# Editing an antibody Fv against a Streptomyces phosphopantetheine-binding protein

The target was a phosphopantetheine-binding protein from Streptomyces: MGTAECLEVVLAAASEIFGTKVSAADNFFDLGGNSLVAVQLTAQLEEHLSKEVDNIDLLSAQNFEEFSMRLTE

The starting Fv, numbered sequentially along each chain: VH: QVQLQESGPGLVKPSETLSVTCTVSGGSVSSGGYLWGWIRQPPGKGLEWIGSIFRGEFTFYNPSLKSRVTISVDTSKNQFSLKLSSVTAADTAVYYCARIDRLRSSPSDHIGTFDFQHWGQGTLVTVSS VL: DIQMTQSPSTLSASVGDSVTITCRASQSVRYGVAWYQQKPGKAPKLLIYKSSNLLSGVPSRFSGSGSGTEFTLTISSLQPDDFATYYCQQDSKSLWTFGQGTKLEIK

Computed backbone of the complex, before any changes:
Amino acid sequence: MGTAECLEVVLAAASEIFGTKVSAADNFFDLGGNSLVAVQLTAQLEEHLSKEVDNIDLLSAQNFEEFSMRLTE
Amino acid sequence: QVQLQESGPGLVKPSETLSVTCTVSGGSVSSGGYLWGWIRQPPGKGLEWIGSIFRGEFTFYNPSLKSRVTISVDTSKNQFSLKLSSVTAADTAVYYCARIDRLRSSPSDHIGTFDFQHWGQGTLVTVSS
Amino acid sequence: DIQMTQSPSTLSASVGDSVTITCRASQSVRYGVAWYQQKPGKAPKLLIYKSSNLLSGVPSRFSGSGSGTEFTLTISSLQPDDFATYYCQQDSKSLWTFGQGTKLEIK
């Protein structure tokens, strides 16, 4: 799965969970992310991507584009 | 320069709760760019990561200890603390606090790694009757 | 969980020797490993991060390499100050795991 495809999956999942359109430049905490949302988002992504998703990669990412790049490494 | 200093009880009785506090100076425990971790080392043995906390809310615990560990932050005192419940002699160790920094191999490395760059001096806690 | 296994557990060498310490991961490590030096009674000191990047102030005789599941720390031309215990560490899966350590002793 390429980086662009991974980003689309991430943004779709985040948009569903936050209830708003999420863009590549958005930051998890700026959208109101918390520990419950982090668990929900990473669990959904693990199921969709069929791979483990490290919570620290989500929480430490400057934005969702950076997070998606970490997922494709 | 950030400095970390552990303070602990020295001696804890079996079955009680071990509590160690790390006082941070030259930086803020509430800074959003760092994690704050606890590592222990039994005498003559290796290092064991216990847990870490990010932004005072997000905790990461060693699965082997998870049921007994709580890490918390006190922003008013610029401290973070470890509680380990139901201790036995196996919990006798030097307890270190550390700041976990995100280190990048180049300015364009947006991934980086998370490594223990700043350590306290350690405090020995002995579990004994 | 990713387990980190170091070899050898103890290594004897003389000043001027070159030595290599190996760290093996039970699964592939995405971001590489860090290496720490620890002297008796002191906290560990970070030497190398992301497998091969030296921290500022670490002597160039220290080098690291590896990827996937096998990583090495090499110390060329050992100095008296280099006799210590060395630990590798990985940080994948929101977990930090140390190897069991390698004690480097003077022969």

Every structure and every effect on binding described here came from computation, not experiment.

## VL CDR1 and VH CDR2 and CDR3

The first design was VL R30W. The arginine formed a salt bridge with target D57 and a hydrogen bond to the backbone of target R70. After this edit, the binder was predicted to hold the target far more loosely than the running best, then the starting design. No reliable pose emerged. Tryptophan is bulky and uncharged, so it probably could not replace those polar contacts.

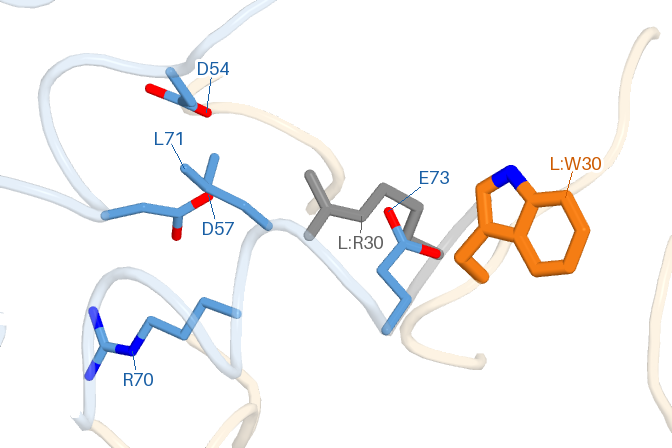
VL R30W near target D54, D57 and R70, with the old side chain gray, the new one orange and target residues blue. The close-ups each come from a single predicted structure, whose polar contacts are dashed; some don't hold up in repeat predictions, and the text doesn't count them.

VH R104K replaced an arginine paired with target E66. The variant showed essentially unchanged predicted binding and was not kept. Lysine preserved the salt bridge, suggesting that either cation served, although VH I111 stopped packing against target R70.

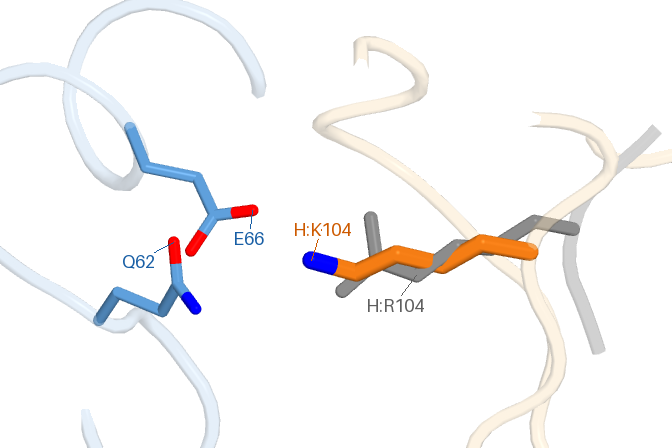
VH R104K beside target Q62 and E66.

Next came VH F58H with VH R102G. The phenylalanine lay against target F29, N34, S35 and L59. The arginine bonded to target E66 and the S60 backbone, close to the like charge of R70. Judged against the running best, the pair conferred greatly diminished predicted binding, with no dependable pose. A more polar ring at VH 58, the missing side chain at VH 102, or both could have been responsible.

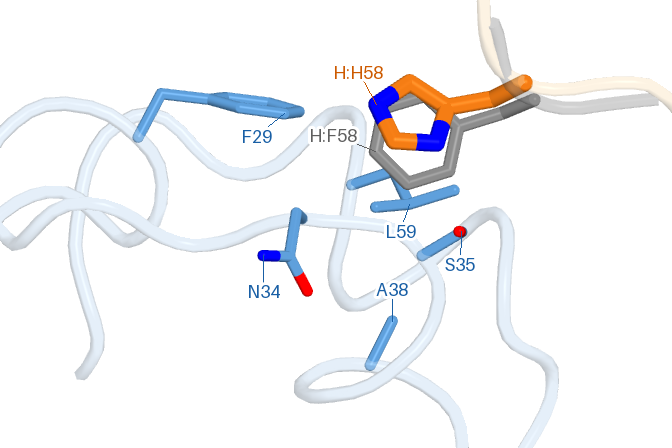
VH F58H, overlaid on the earlier pose, near target F29, N34, S35 and L59.

## VL CDR1 and CDR3

VL Y31K and VL D91R were tried together. The tyrosine hydrogen-bonded to target D57, while the aspartate had no steady contact. Following these edits, the binder was predicted to bind more strongly, and it became the running best. VL R91 formed salt bridges with target D54 and D57 and packed against I56, and VL S94 gained hydrogen bonds to target D54. VL K31 made no lasting contact. Trading a negative charge for a positive one beside the target's aspartates plausibly helped, though neither edit was tested alone.

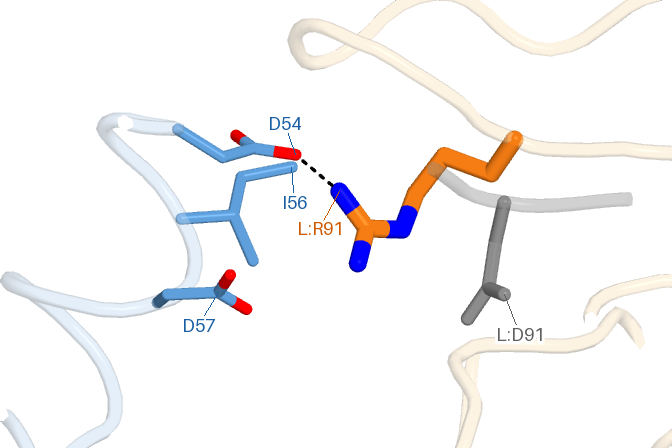
VL D91R beside target D54, I56 and D57.

VL K93H changed a lysine that by then paired with target E46, rested against E52 and bonded to D54 through its own backbone. After the edit, the binder was expected to hold the target more tightly than the running best, and the histidine was carried forward. It hydrogen-bonded to target E46, packed against E46 and E52, and added a backbone bond to E52. VL K31 also picked up salt bridges with target E52 and D54. A compact polar ring may have seated this loop better than a flexible lysine.

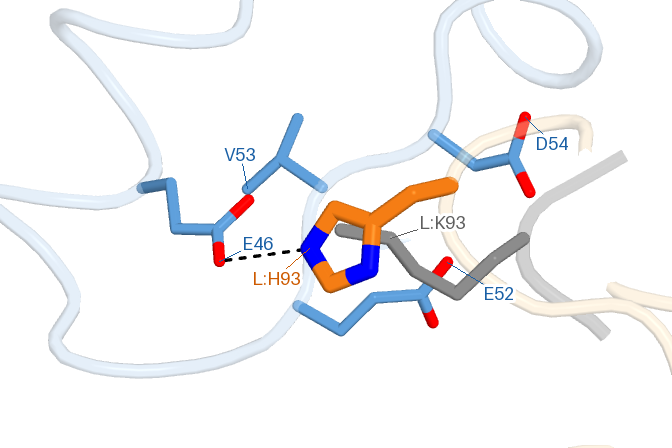
VL K93H among target E46, E52, V53 and D54.

VL V29I enlarged a residue with no steady target contact. The variant showed better predicted binding and became the running best. The isoleucine stayed off the target too, and the only new contact was VL S92 against target E52. The effect may have been indirect, through loop packing, but the contacts did little to explain it.

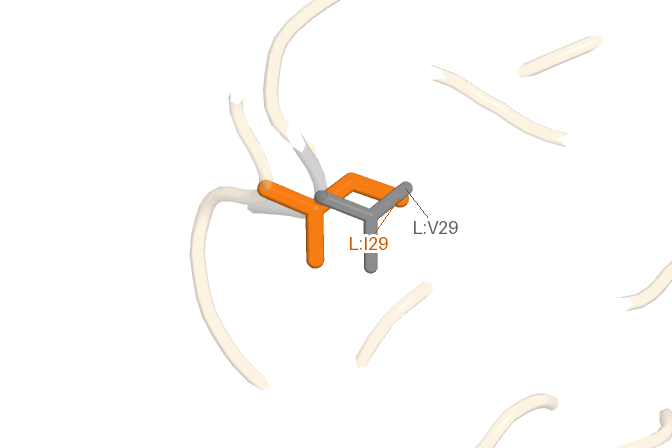
VL V29I, with no target residue close enough to draw.

VL K31R replaced the lysine now bridging to target E52, D54 and D57. Judged against the running best, it conferred no real change in computed binding, so lysine stayed. Arginine kept the bridges to target E52 and D57 but not D54, and VL R30 lost its bond to the target R70 backbone. Positive charge seemed to matter more than the exact partners.

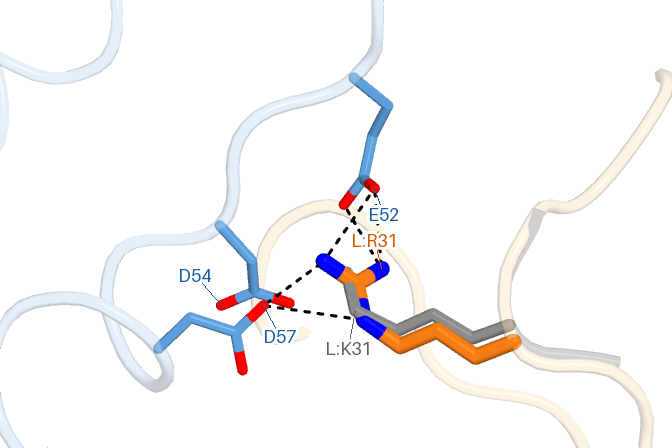
VL K31R facing target E52, D54 and D57.

## The VH aromatics and the VL loops

One design combined VH R55S, F58Y and F114L. VH R55 leaned on target F29, VH F58 covered target F29, N34, S35 and L59, and VH F114 touched target I56. Following these edits, the binder was predicted to bind much more weakly. The serine lost target F29, the tyrosine retained only F29 and L59, and the leucine still reached I56. VH R102 also switched from target E66 to D57. Thinner packing around target F29 was a plausible cause, but no edit could be singled out.

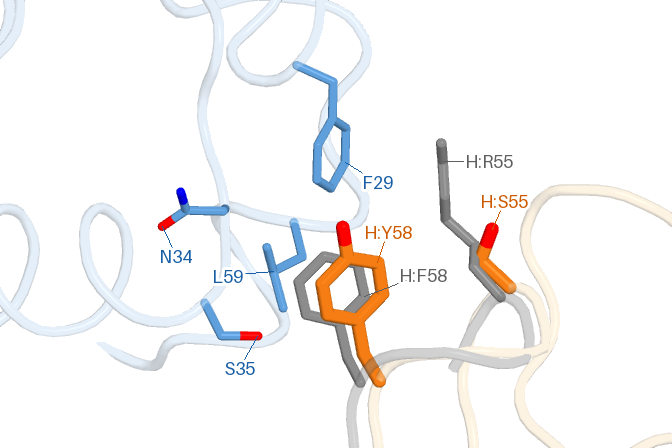
VH F58Y and R55S near target F29, N34, S35 and L59.

VL H93F replaced the histidine that engaged target E46, E52 and D54. After the edit, the modelled binder held the target far more loosely than the running best. Phenylalanine merely rested against target E52, without the side-chain or backbone hydrogen bonds, and VL R30 lost its links to target E52 and R70. Since lysine and histidine both fared better, this acidic site apparently needed a hydrogen-bond donor, which phenylalanine's ring lacks.

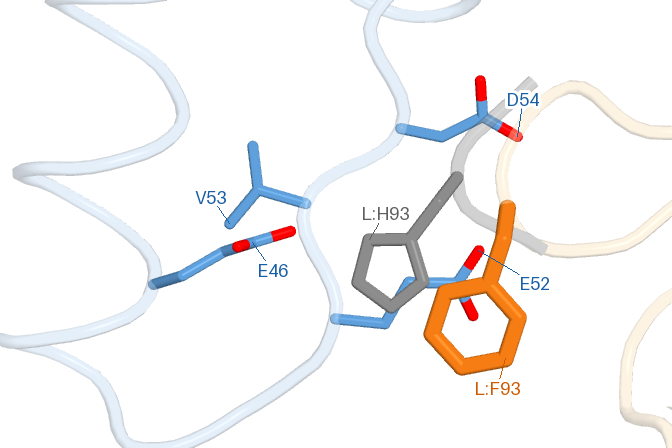
VL H93F among target E46, E52, V53 and D54.

VH F54E, VL R30A and VL R91Q came next. The phenylalanine packed against target L59 and S60, VL R30 bonded to target E52 and the R70 backbone, and VL R91 paired with target D54 and D57. The variant showed far poorer predicted binding and had no trustworthy pose. Stripping positive charge from opposite an acidic surface could have hurt, as could putting a carboxylate against a leucine.

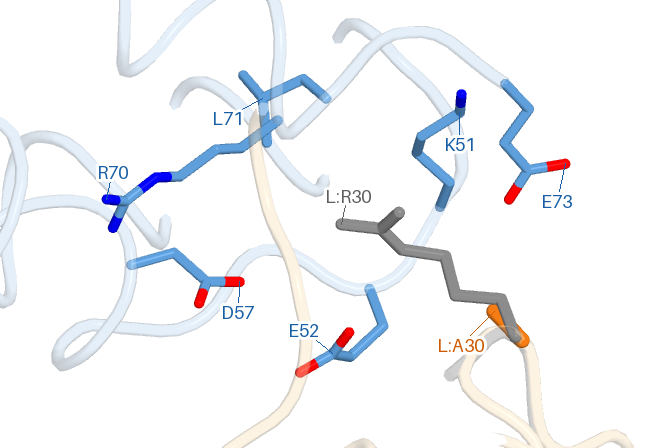
VL R30A, overlaid on the earlier pose, near target K51, E52, D57 and R70.

Another design made VH R55L, VH F58Y and VL R30F. The old VH residues covered the patch around target F29, while VL R30 held target E52 and the R70 backbone. Judged against the running best, the set conferred sharply diminished predicted binding. Both new VH residues preserved their predecessors' contacts, whereas VL F30 had no steady hold on the target. That made the lost arginine the likeliest cause, consistent with VL R30W, although the VH edits may have contributed.

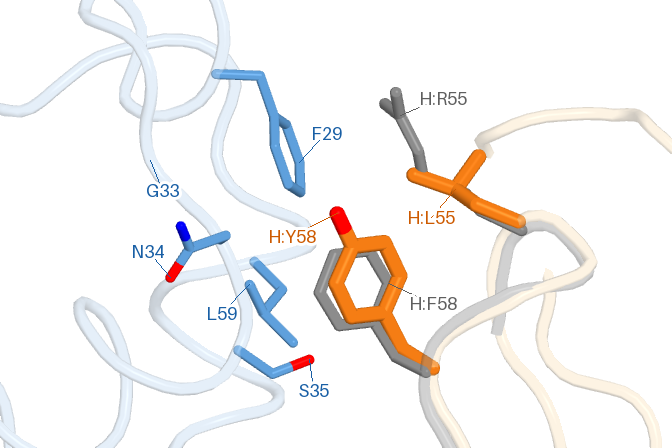
VH F58Y and R55L near target F29, N34, S35 and L59.

VH L35M, VH F58I and VL S94L were then combined. The leucine touched target I56, and the phenylalanine sat on the target's F29 patch. The serine hydrogen-bonded to target D54 and the I56 backbone. Following these edits, the binder was expected to bind far more weakly, and its pose was uncertain. Leucine at VL 94 offered no hydroxyl and more bulk, which may have disrupted a close polar fit, but the VH edits confounded that reading.

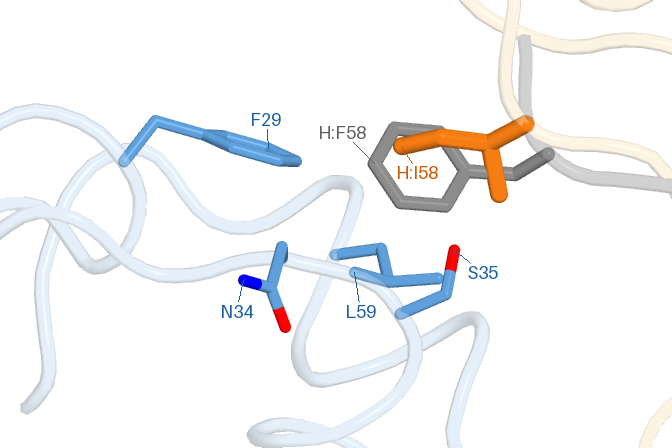
VH F58I near target F29, N34, S35 and L59.

## VL CDR2, VH CDR3 and the other contact loops

VL L55M changed a leucine that made no steady contact with the target. After the edit, the binder was predicted to hold on about as tightly as the running best, which stayed in place. Methionine made no contact either, as might be expected for a conservative swap outside the interface.

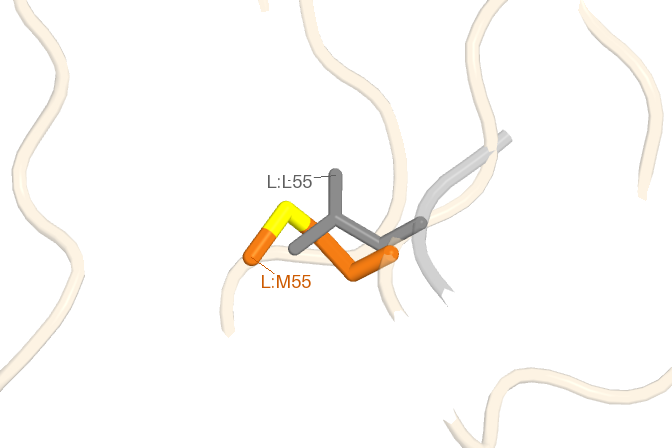
VL L55M, with no target residue close enough to draw.

VH H110Y replaced a histidine resting on target M69. The variant showed about the same computed binding and was not adopted. Tyrosine rested on the same methionine, so either ring seemed adequate.

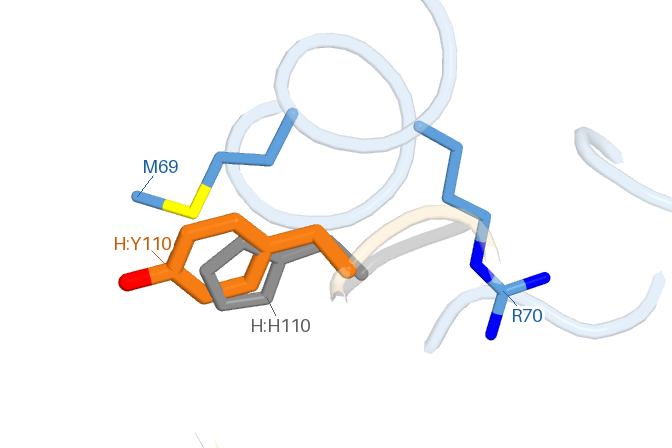
VH H110Y beside target M69 and R70.

VH I111R altered a residue packed against target R70 and E73. Judged against the running best, it conferred no appreciable change in predicted binding, and isoleucine remained. The arginine reached target D57 and the R70 backbone, but VL R30 lost its bonds to target E52 and that same backbone. The gains and losses may have cancelled.

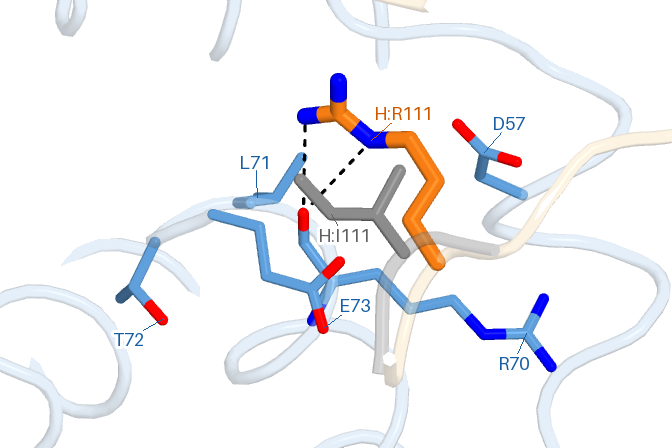
VH I111R near target D57, R70 and E73.

VH L103Y, VH I111Q and VL K31R were made together. The leucine had no steady contact, the isoleucine lay against target R70 and E73, and the lysine paired with target E52, D54 and D57. Following these edits, the binder was predicted to bind more strongly, and all three were carried forward. VH Q111 hydrogen-bonded to the target R70 backbone and, through its own backbone, to E73. VL R30 gained a bond to the target E73 backbone, VL R31 paired with target E52 and D57, and VH Y103 stayed clear of the target. Because VL K31R alone had been neutral, the added bonding around the target's C-terminus was a reasonable explanation, though the glutamine's share was never isolated.

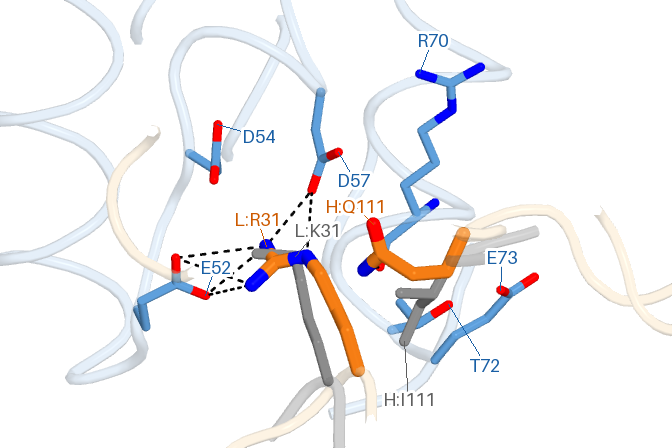
VL K31R and VH I111Q near target E52, D54, D57, R70 and E73.

VH F58I was paired with VL R31I. The phenylalanine still covered target F29, N34, S35 and L59, and the arginine bridged to target E52 and D57. After these edits, the binder was predicted to hold the target more loosely than the running best. VH I58 no longer reached target N34, VL I31 made no steady contact, and VL R30 lost its bridge to target E52. Both reduced packing and lost charge pairing probably counted.

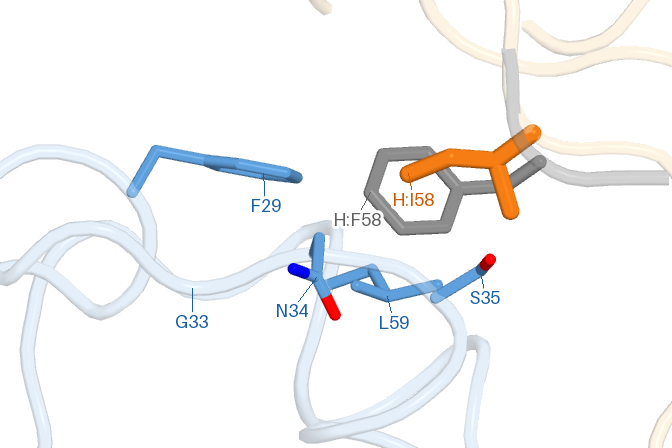
VH F58I near target F29, N34, S35 and L59.

## The whole interface

The best design overall carried VH L103Y and I111Q with VL V29I, Y31R, D91R and K93H. Its predicted binding was far better than that of the start, and its interface was modelled with confidence.

Its sequence was: VH: QVQLQESGPGLVKPSETLSVTCTVSGGSVSSGGYLWGWIRQPPGKGLEWIGSIFRGEFTFYNPSLKSRVTISVDTSKNQFSLKLSSVTAADTAVYYCARIDRYRSSPSDHQGTFDFQHWGQGTLVTVSS VL: DIQMTQSPSTLSASVGDSVTITCRASQSIRRGVAWYQQKPGKAPKLLIYKSSNLLSGVPSRFSGSGSGTEFTLTISSLQPDDFATYYCQQRSHSLWTFGQGTKLEIK

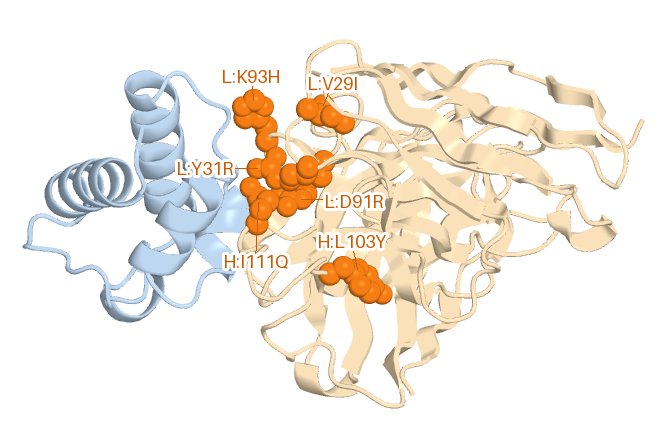
The final complex, with the target pale blue, the binder pale orange and side chains that differ from the start as orange spheres.

The predictions favored positive charge facing target E52, D54 and D57, supplied by arginines at VL 30 and 91 and by lysine or arginine at VL 31. Beside them, they favored histidine at VL 93 for target E46 and retained the small, hydrogen-bonding VL S94 against target D54 and I56.

The target's hydrophobic residues F29, I56 and L59 were covered by VH L35, F54, F58, F60 and F114, VL W96 and the long side chain of VH R55. Every design that replaced VH F58 fared worse, though always alongside other edits. VH CDR3 was more tolerant, accepting lysine at 104, tyrosine at 110 and arginine at 111, while the best design used glutamine at 111 to bond to the target's C-terminal end.

Above all, the predictions argued against hydrophobic replacements at VL 30 and 93, where lone edits were very costly. Less directly, they argued against removing the charge at VL 31 or 91, or reducing the aromatic cover over target F29 and L59.